Researcher: The target is the bacterial enamine deaminase RidA: MAEDKDGNIVGHGDMTAQAHQRFSNIGHTLAAAGARPDQVTKLTIFVADYKREHLAHIEQGRAALFGDHKPTDTLVGVAALSGPEYLLEVDAVAVVDE

The starting design is an 85-residue minibinder: GKKLVFIYERDFVALAIEIDDDYIRLEAFIFGPGESFAFSVTVKNKNIDKLIDEFEKKLREEVKDEKDFERYYKSYKESFDEIFQ

Predicted complex (target, then binder):
């Protein structure tokens, strides 16, 4: 969910703000699991009421975490997410060599 | 060894899995609002049933609120079905 560490909804109605928060959350979770962003191989991005203009906003958040790294990326347009205030949700898979 | 990390950002959960010839090690990470914790389960002989049973047991020890437990367990159950089918 696009929530900060304290559970507050970030960027109500703002795709760019929510995308930044979602990918920042992914970054923190990766670090906790002993993984780095460059080890992510797959992303799935769920977008409520997807429209093409959303892509540039989502990319801003994605690029902030991954930079030039390009995981395989699946974007899925859905009618709604778990709450009406959420514009996107993100899942990730990483492979860590130890 | 290799470790697969599955992140379900919408549920604030992650699962890391190591598999080798002798055992499976599974780590769970929860980073929900107002709480975070991690635990691991290791089983020999790739005993999947025991792995799942011990995982559920440890999750119940860590999560006292039934609503939170059900939410976290649902997310991990989806991962288990995908990985161990």
């Amino acid at each position: 969910m696009a929530e900060d560490k304290d559970g507050n909804i970030v960027g109500h109605g703002d795709m760019t703000a929510q995308a930044h928060q979602r990918f920042s959350n992914i970054g923190h979770t990766l670090a906790a699991a002993g993984a780095r962003p460059d080890q992510v191989t797959k992303l799935t991005i769920f977008v409520a009421d997807y429209k093409r203009e959303h892509l540039a906003h989502i990319e801003q958040g994605r690029a902030a975490l991954f930079g030039d790294h390009k995981p395989t990326d699946t974007l899925v347009g859905v009618a709604a997410l778990s709450g009406p205030e959420y514009l996107l949700e993100v899942d990730a898979v990483a492979v860590v060599d130890e | 060894g290799k470790k697969l990390v599955f992140i379900y950002e919408r549920d604030f959960v992650a699962l890391a899995i190591e598999i080798d010839d002798d055992y499976i090690r599974l780590e769970a990470f929860i980073f929900g609002p107002g709480e975070s914790f991690a635990f691991s389960v290791t089983v020999k002989n790739k005993n999947i049933d025991k792995l799942i049973d011990e995982f559920e047991k440890k999750l119940r020890e860590e999560v006292k609120d039934e609503k939170d437990f059900e939410r976290y367990y649902k997310s991990y159950k989806e991962s288990f079905d995908e990985i161990f089918q």

How does it sit?

Modeller: The structures are computed, and every change in binding is a prediction, not a measurement. The binder's first strand pairs with the target strand running from Val90 to Glu98. Binder Lys3, Val5, Ile7 and Glu9 lie along the neighbouring target helix, Arg22 to Ala33, which binder Phe29 and Phe31 also touch. This design is our initial baseline.

Researcher: Take I7E with E18K. Binder Ile7 packs against target Ile26, Thr29, Leu30 and Ala92, and binder Glu18 lies near target Glu98. Which way does predicted binding move?

Modeller: Downward, and no reliable pose emerges. Putting a carboxylate in a largely hydrophobic site probably costs more than relieving the repulsion at Glu98 could repay.

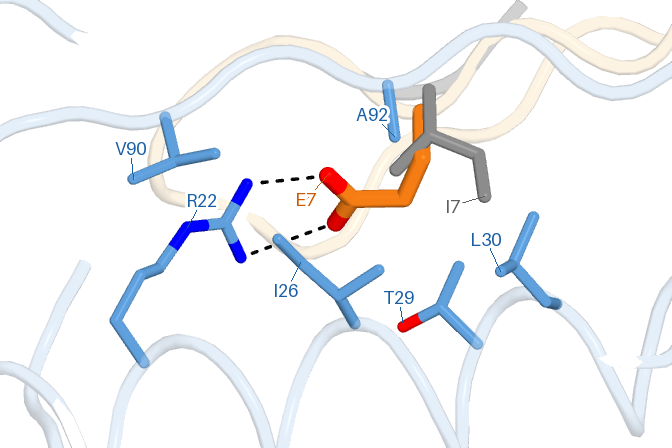
I7E beside target Ile26, Thr29, Leu30 and Ala92, with the old side chain gray, the new one orange and target residues blue. Only one of the repeated predictions is pictured each time, with dashes for its possible hydrogen bonds; the text follows the consensus of the predictions, so the two can differ.

Researcher: What verdict would you give K3A with E35G? Binder Lys3 hydrogen-bonds to the target's Ala33 backbone, pairs with Val96 and forms a salt bridge with Glu98. Binder Glu35 has no lasting contact.

Modeller: Unfavourable; predicted binding goes down, and the placement becomes uncertain. Alanine cannot reach as lysine does, though glycine may also loosen its loop.

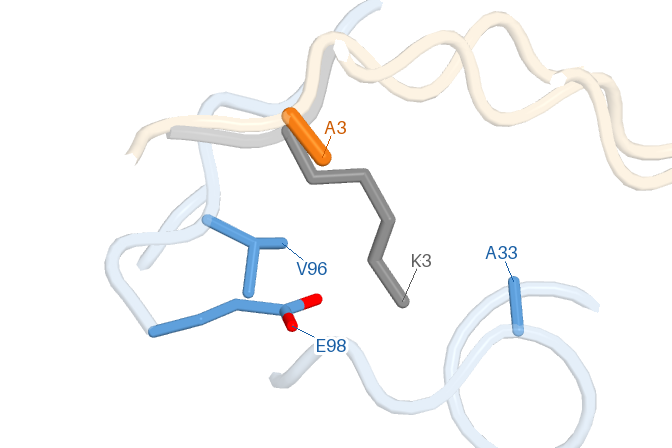
K3A beside target Ala33, Val96 and Glu98.

Researcher: Summarise the consequence of F6H with G34S. Binder Phe6 rests on target Val93, while binder Gly34 makes no regular contact.

Modeller: Essentially unaltered binding is predicted, so the baseline stays. His6 still rests on Val93, and Ser34 adds no contact. A more polar ring apparently serves here too.

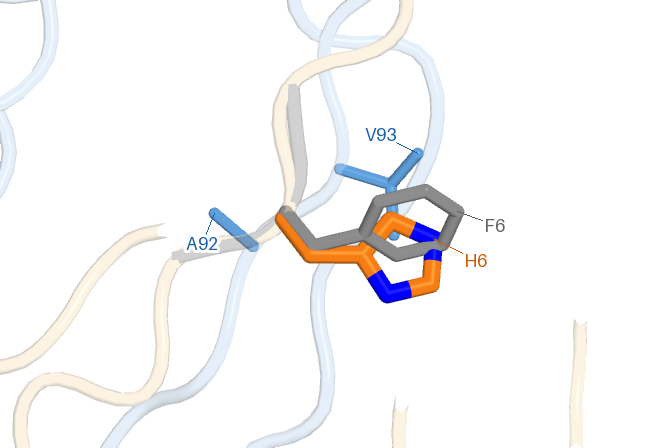
F6H beside target Ala92 and Val93.

Researcher: Binder Tyr8 lies against target Asp91. Binder Glu9 forms a salt bridge with target Arg22 and hydrogen bonds with Met1, Asn25 and Val90. Could Y8V with E9D weaken the interaction?

Modeller: Yes, it likely weakens it greatly, and no dependable pose is found. Aspartate keeps the charge but may be too short for those partners. The loss of tyrosine could contribute too.

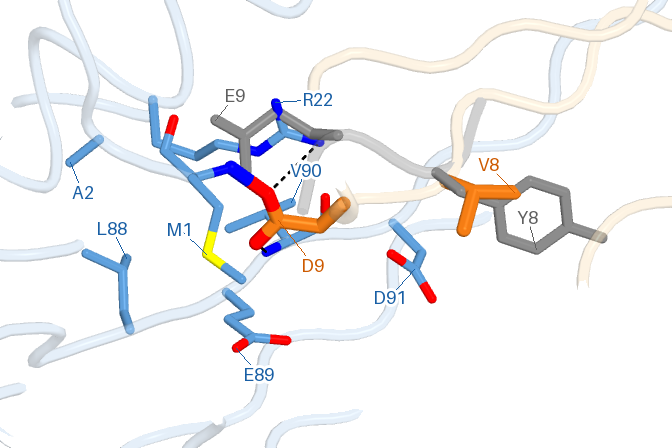
E9D and Y8V near target Arg22, Val90 and Asp91.

Researcher: I7K with E9Y replaces both the isoleucine against target Leu30 and the glutamate at target Arg22. Is affinity better than the baseline's?

Modeller: No, predicted affinity is far poorer, with no trustworthy pose. Lysine presumably brings charge into the hydrophobic site, while tyrosine may crowd the polar one.

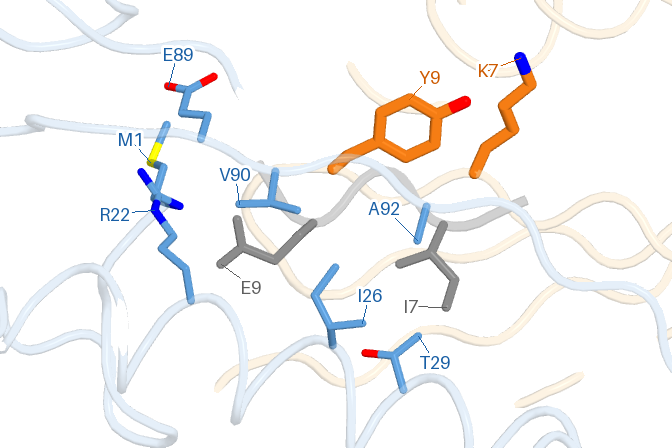
E9Y and I7K laid onto the baseline pose, near target Arg22, Ile26 and Thr29.

Researcher: K3V with I7Q changes the lysine reaching target Ala33 and Glu98, and the isoleucine between the target's helix and strand. Where does binding go?

Modeller: Sharply downward in the prediction, again without a settled pose. Acidic, basic and neutral polar replacements for Ile7 all accompany losses. That suggests a need for hydrophobicity, although each comes with a second edit.

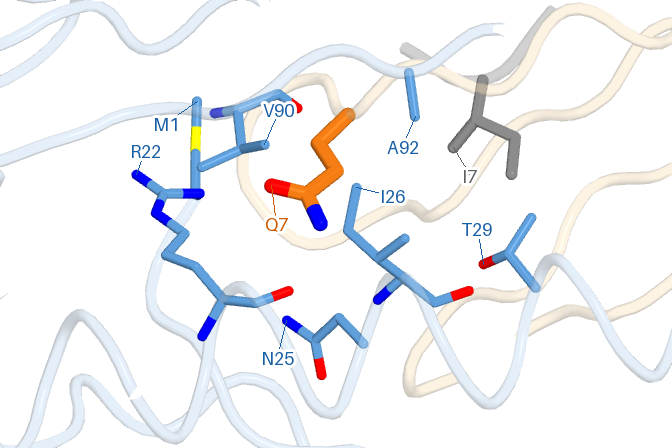
I7Q laid onto the baseline pose, near target Ile26, Thr29 and Ala92.

Researcher: Your verdict on K3T with F6W? These replace the same lysine and the ring on target Val93.

Modeller: Unfavourable; computed binding falls. Trp6 still meets Val93, but Thr3 keeps only the backbone pairing with target Val96. Losing the lysine's side-chain contacts is the likelier cause.

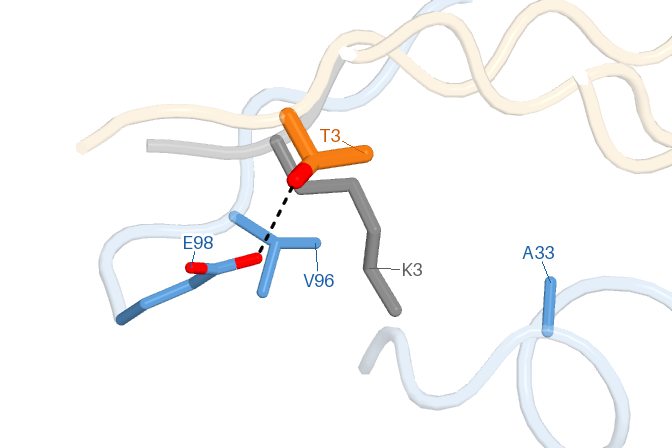
K3T beside target Ala33, Val96 and Glu98.

Researcher: Summarise G1S with D11G. Binder Gly1 pairs with the backbone of target Glu98, and binder Asp11 sits in a loop without a stable contact.

Modeller: Enhanced binding is predicted, and this becomes the baseline. Ser1 keeps the pairing. Gly11 gains a backbone hydrogen bond to target Thr29, and binder Arg10 gains one to Asn25. Arg10 also settles against target Arg22 despite their like charges, while binder Glu9 loses its salt bridge there. Glycine's flexibility may let the loop fit closer, but neither edit is tested alone.

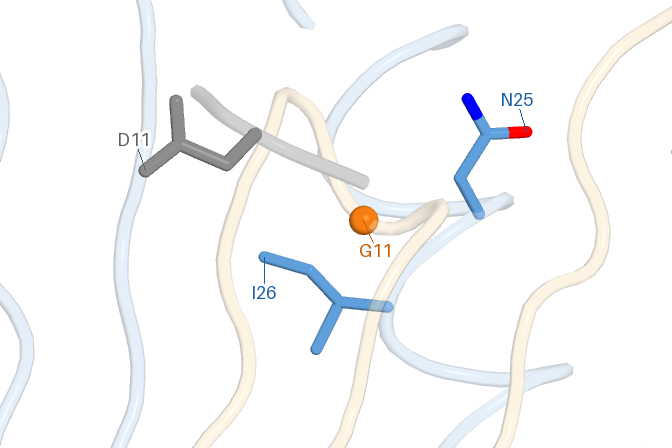
D11G near target Asn25 and Ile26, with the old binder laid onto the new pose.

Researcher: Could V5I with F6V weaken the interaction? Binder Val5 touches target Ala33 and pairs with Ala94, and Phe6 covers target Val93.

Modeller: Yes, it likely does. Ile5 keeps those contacts, but Val6 only grazes the target. The pose shifts, and binder Leu4 and Ile7 lose packing against target Val95 and Ile26, respectively. Valine may cover Val93 less well than a ring.

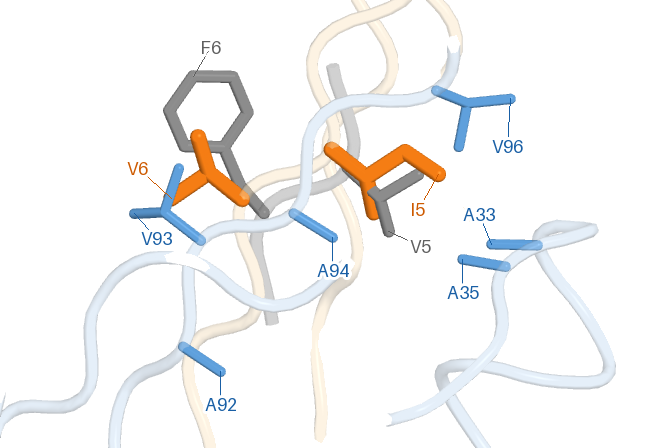
V5I and F6V near target Ala33, Val93 and Ala94.

Researcher: Does F6Y with R10Y improve affinity? Phe6 sits on target Val93, and binder Arg10 contacts target Arg22, Asn25, Tyr86 and Glu89.

Modeller: No, modelled affinity is much poorer. Tyr6 stays on Val93, whereas Tyr10 touches only target Met1. The loss of arginine's broad set of contacts is the more plausible cause.

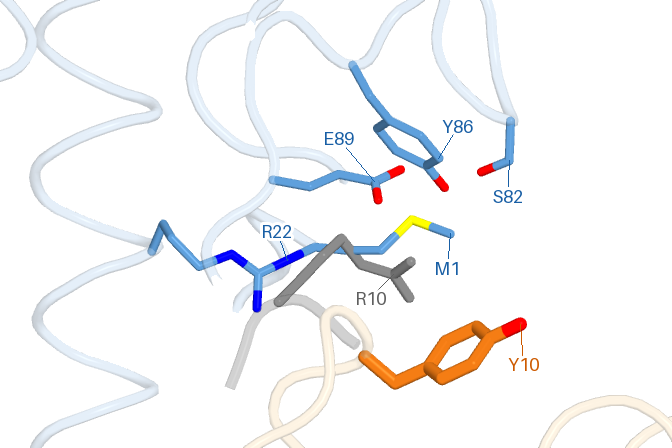
R10Y among target Met1, Arg22, Tyr86 and Glu89.

Researcher: In this baseline, binder Lys3 contacts target Ala33 and Val96, and binder Phe12 lies on target Asn25. Which direction does binding take with K3L and F12E?

Modeller: Downward, as modelled, with a shifted pose. Leu3 packs against Val96 and Glu98 but cannot supply the hydrogen bond to Ala33. Glu12 ends up against target Glu3, where like charges probably repel.

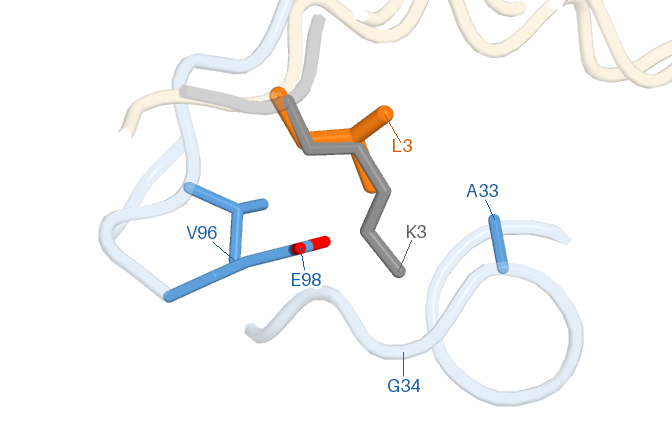
K3L beside target Ala33, Val96 and Glu98.

Researcher: How do you judge K3P with I83V? Lys3 pairs with target Val96 through its backbone, while Ile83, in a binder helix, has no persistent target contact.

Modeller: Very unfavourable; predicted binding drops steeply and the pose is unresolved. Proline lacks a backbone NH, so it probably disrupts strand pairing as well as removing the lysine's contacts.

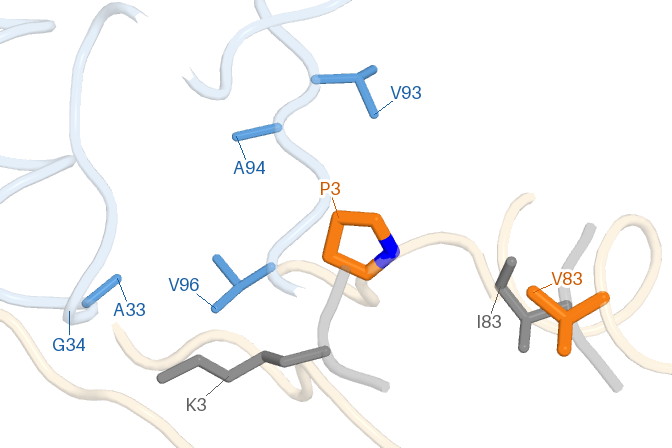
K3P and I83V laid onto the baseline pose, with target Ala33, Val93 and Val96 drawn.

Researcher: Summarise K2Y with F31Y. Binder Lys2 touches target Val95, and binder Phe31 covers target His28, Thr29 and Ala32.

Modeller: Reduced binding is expected. Tyr2 merely brushes target Val96 and Asp97, and Tyr31 retains only Ala32. The added hydroxyl may displace the ring from the helix, but both positions lose packing.

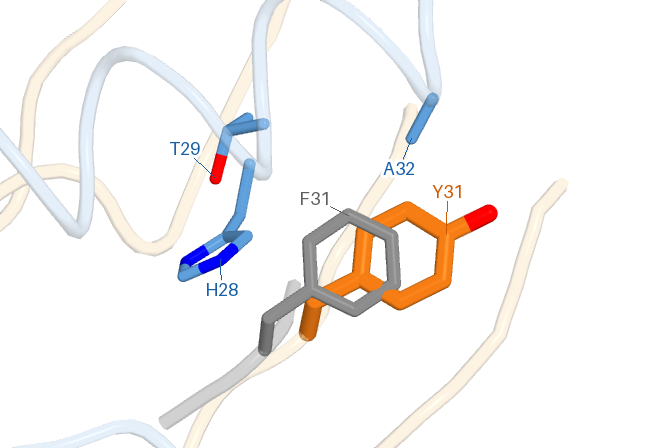
F31Y beside target His28, Thr29 and Ala32.

Researcher: Could G11D with F29N weaken binding? Binder Gly11 hydrogen-bonds to target Thr29, and binder Phe29 rests on target Ala32 and Ala33.

Modeller: Yes, the prediction is far weaker. Neither new residue holds a contact, and binder Val5 leaves Ala33, although Glu9 regains its salt bridge. Restoring aspartate seems to undo the loop's fit, and asparagine is probably a poor partner for two alanine methyl groups.

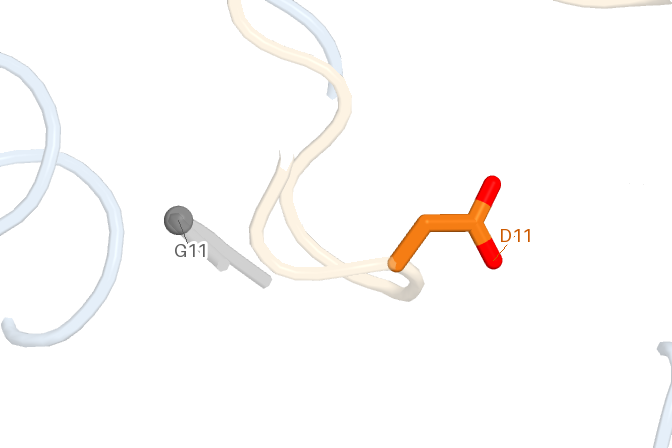
G11D, with the old binder laid onto the new pose and no target residue near enough to draw.

Researcher: V5M with F31S replaces the valine on target Ala33 and the ring across target His28, Thr29 and Ala32. Is affinity higher than the baseline's?

Modeller: No, it is predicted to be far lower. Met5 touches more of the target, adding Ala35, Ala94 and Val96, and Ser31 hydrogen-bonds to His28. Yet the ring's packing is gone, as is binder Lys3's bond to Ala33. Methionine may crowd the site, while serine probably leaves the helix uncovered.

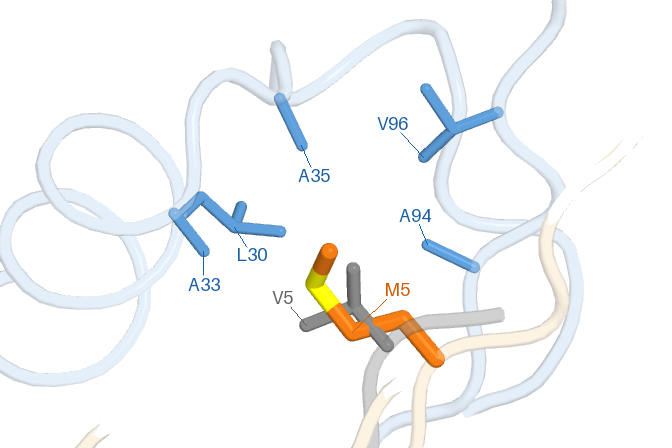
V5M among target Leu30, Ala33, Ala35, Ala94 and Val96.

Researcher: Which way does binding move with K3A and F6I, replacing the lysine at target Ala33 and Val96 and the ring on target Val93?

Modeller: Downward, by prediction. Ala3 keeps just its backbone pairing, and Ile6 only skims target Ala92. The pose shifts, and binder Leu4, Val5 and Ile7 all lose packing. This resembles the F6V design, hinting that beta-branched residues fit position 6 poorly.

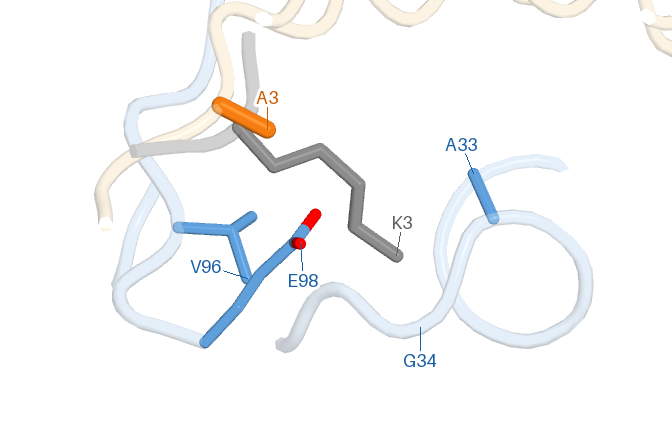
K3A near target Ala33, Gly34, Val96 and Glu98.

Researcher: What is your verdict on Y8K with D20T? Binder Tyr8 now only grazes target Asp91, and binder Asp20 has no consistent contact.

Modeller: Favourable; predicted binding goes up, making this the baseline. Lys8 packs against Asp91 and forms a salt bridge with it, while Thr20 lightly touches target Glu98. The pose shifts, restoring binder Glu9's salt bridge to target Arg22 and moving binder Arg10 away from that arginine. Both edits make the binder less negative beside acidic target residues, so both may help.

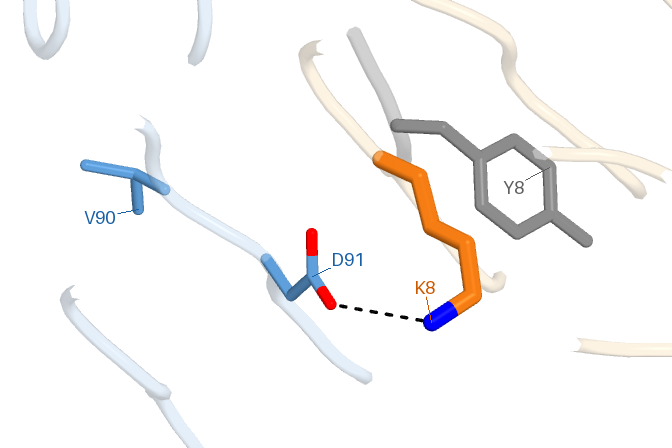
Y8K beside target Val90 and Asp91.

Researcher: Summarise E9Q with F29L. Binder Glu9 has that salt bridge, packs against target Ile26 and hydrogen-bonds to Val90. Binder Phe29 now touches target Thr29 and Ala32.

Modeller: Enhanced binding is predicted, so both edits join the baseline. Gln9 gives up the salt bridge but hydrogen-bonds to the backbones of Arg22 and Val90. Leu29 adds target His28 to its packing, and binder Ala14 reaches Thr29. Glutamine keeps glutamate's length and can donate hydrogen bonds, which may suit this site, though leucine could share the credit.

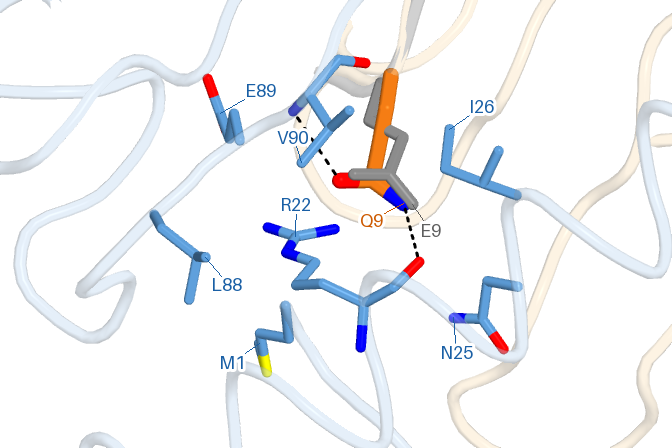
E9Q among target Arg22, Asn25, Ile26 and Val90.

Researcher: Which design is best overall?

Modeller: That last one, carrying G1S, Y8K, E9Q, D11G, D20T and F29L. Its interface is confidently modelled, and its predicted binding is far better than the starting design's.

Its sequence is: SKKLVFIKQRGFVALAIEITDDYIRLEALIFGPGESFAFSVTVKNKNIDKLIDEFEKKLREEVKDEKDFERYYKSYKESFDEIFQ

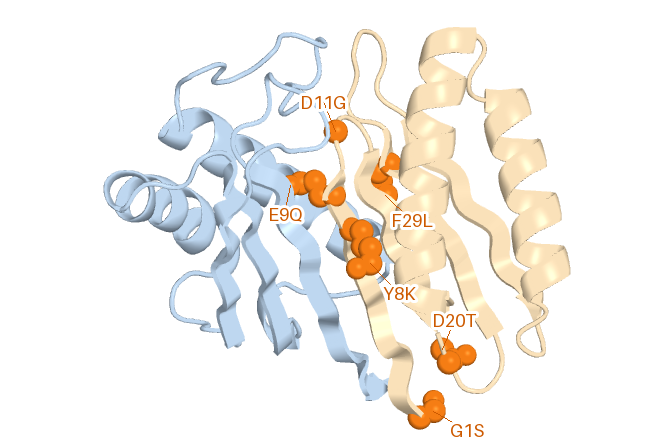
The final complex, with the target pale blue, the binder pale orange and side chains that differ from the start as orange spheres.

Researcher: What does this target want from a binder?

Modeller: The predictions favour a strand paired with target Val90 to Glu98 through binder positions 1, 3, 5, 7 and 9. Along it, they favour lysine at 3 to reach target Ala33 and Glu98, compact valine at 5, a ring at 6 over Val93, and hydrophobic isoleucine at 7 against Thr29 and Leu30. Lysine at 8 and arginine at 10 complement target Asp91. Position 9 suits a polar side chain of glutamine's length, position 11 a flexible glycine, and positions 29 and 31 hydrophobic groups covering the target helix.

They disfavour proline in the paired strand, replacing Lys3, polar residues at 7, small polar residues at 29 or 31, and an acid near target Glu3. Because the edits come in pairs, each of these preferences remains an inference.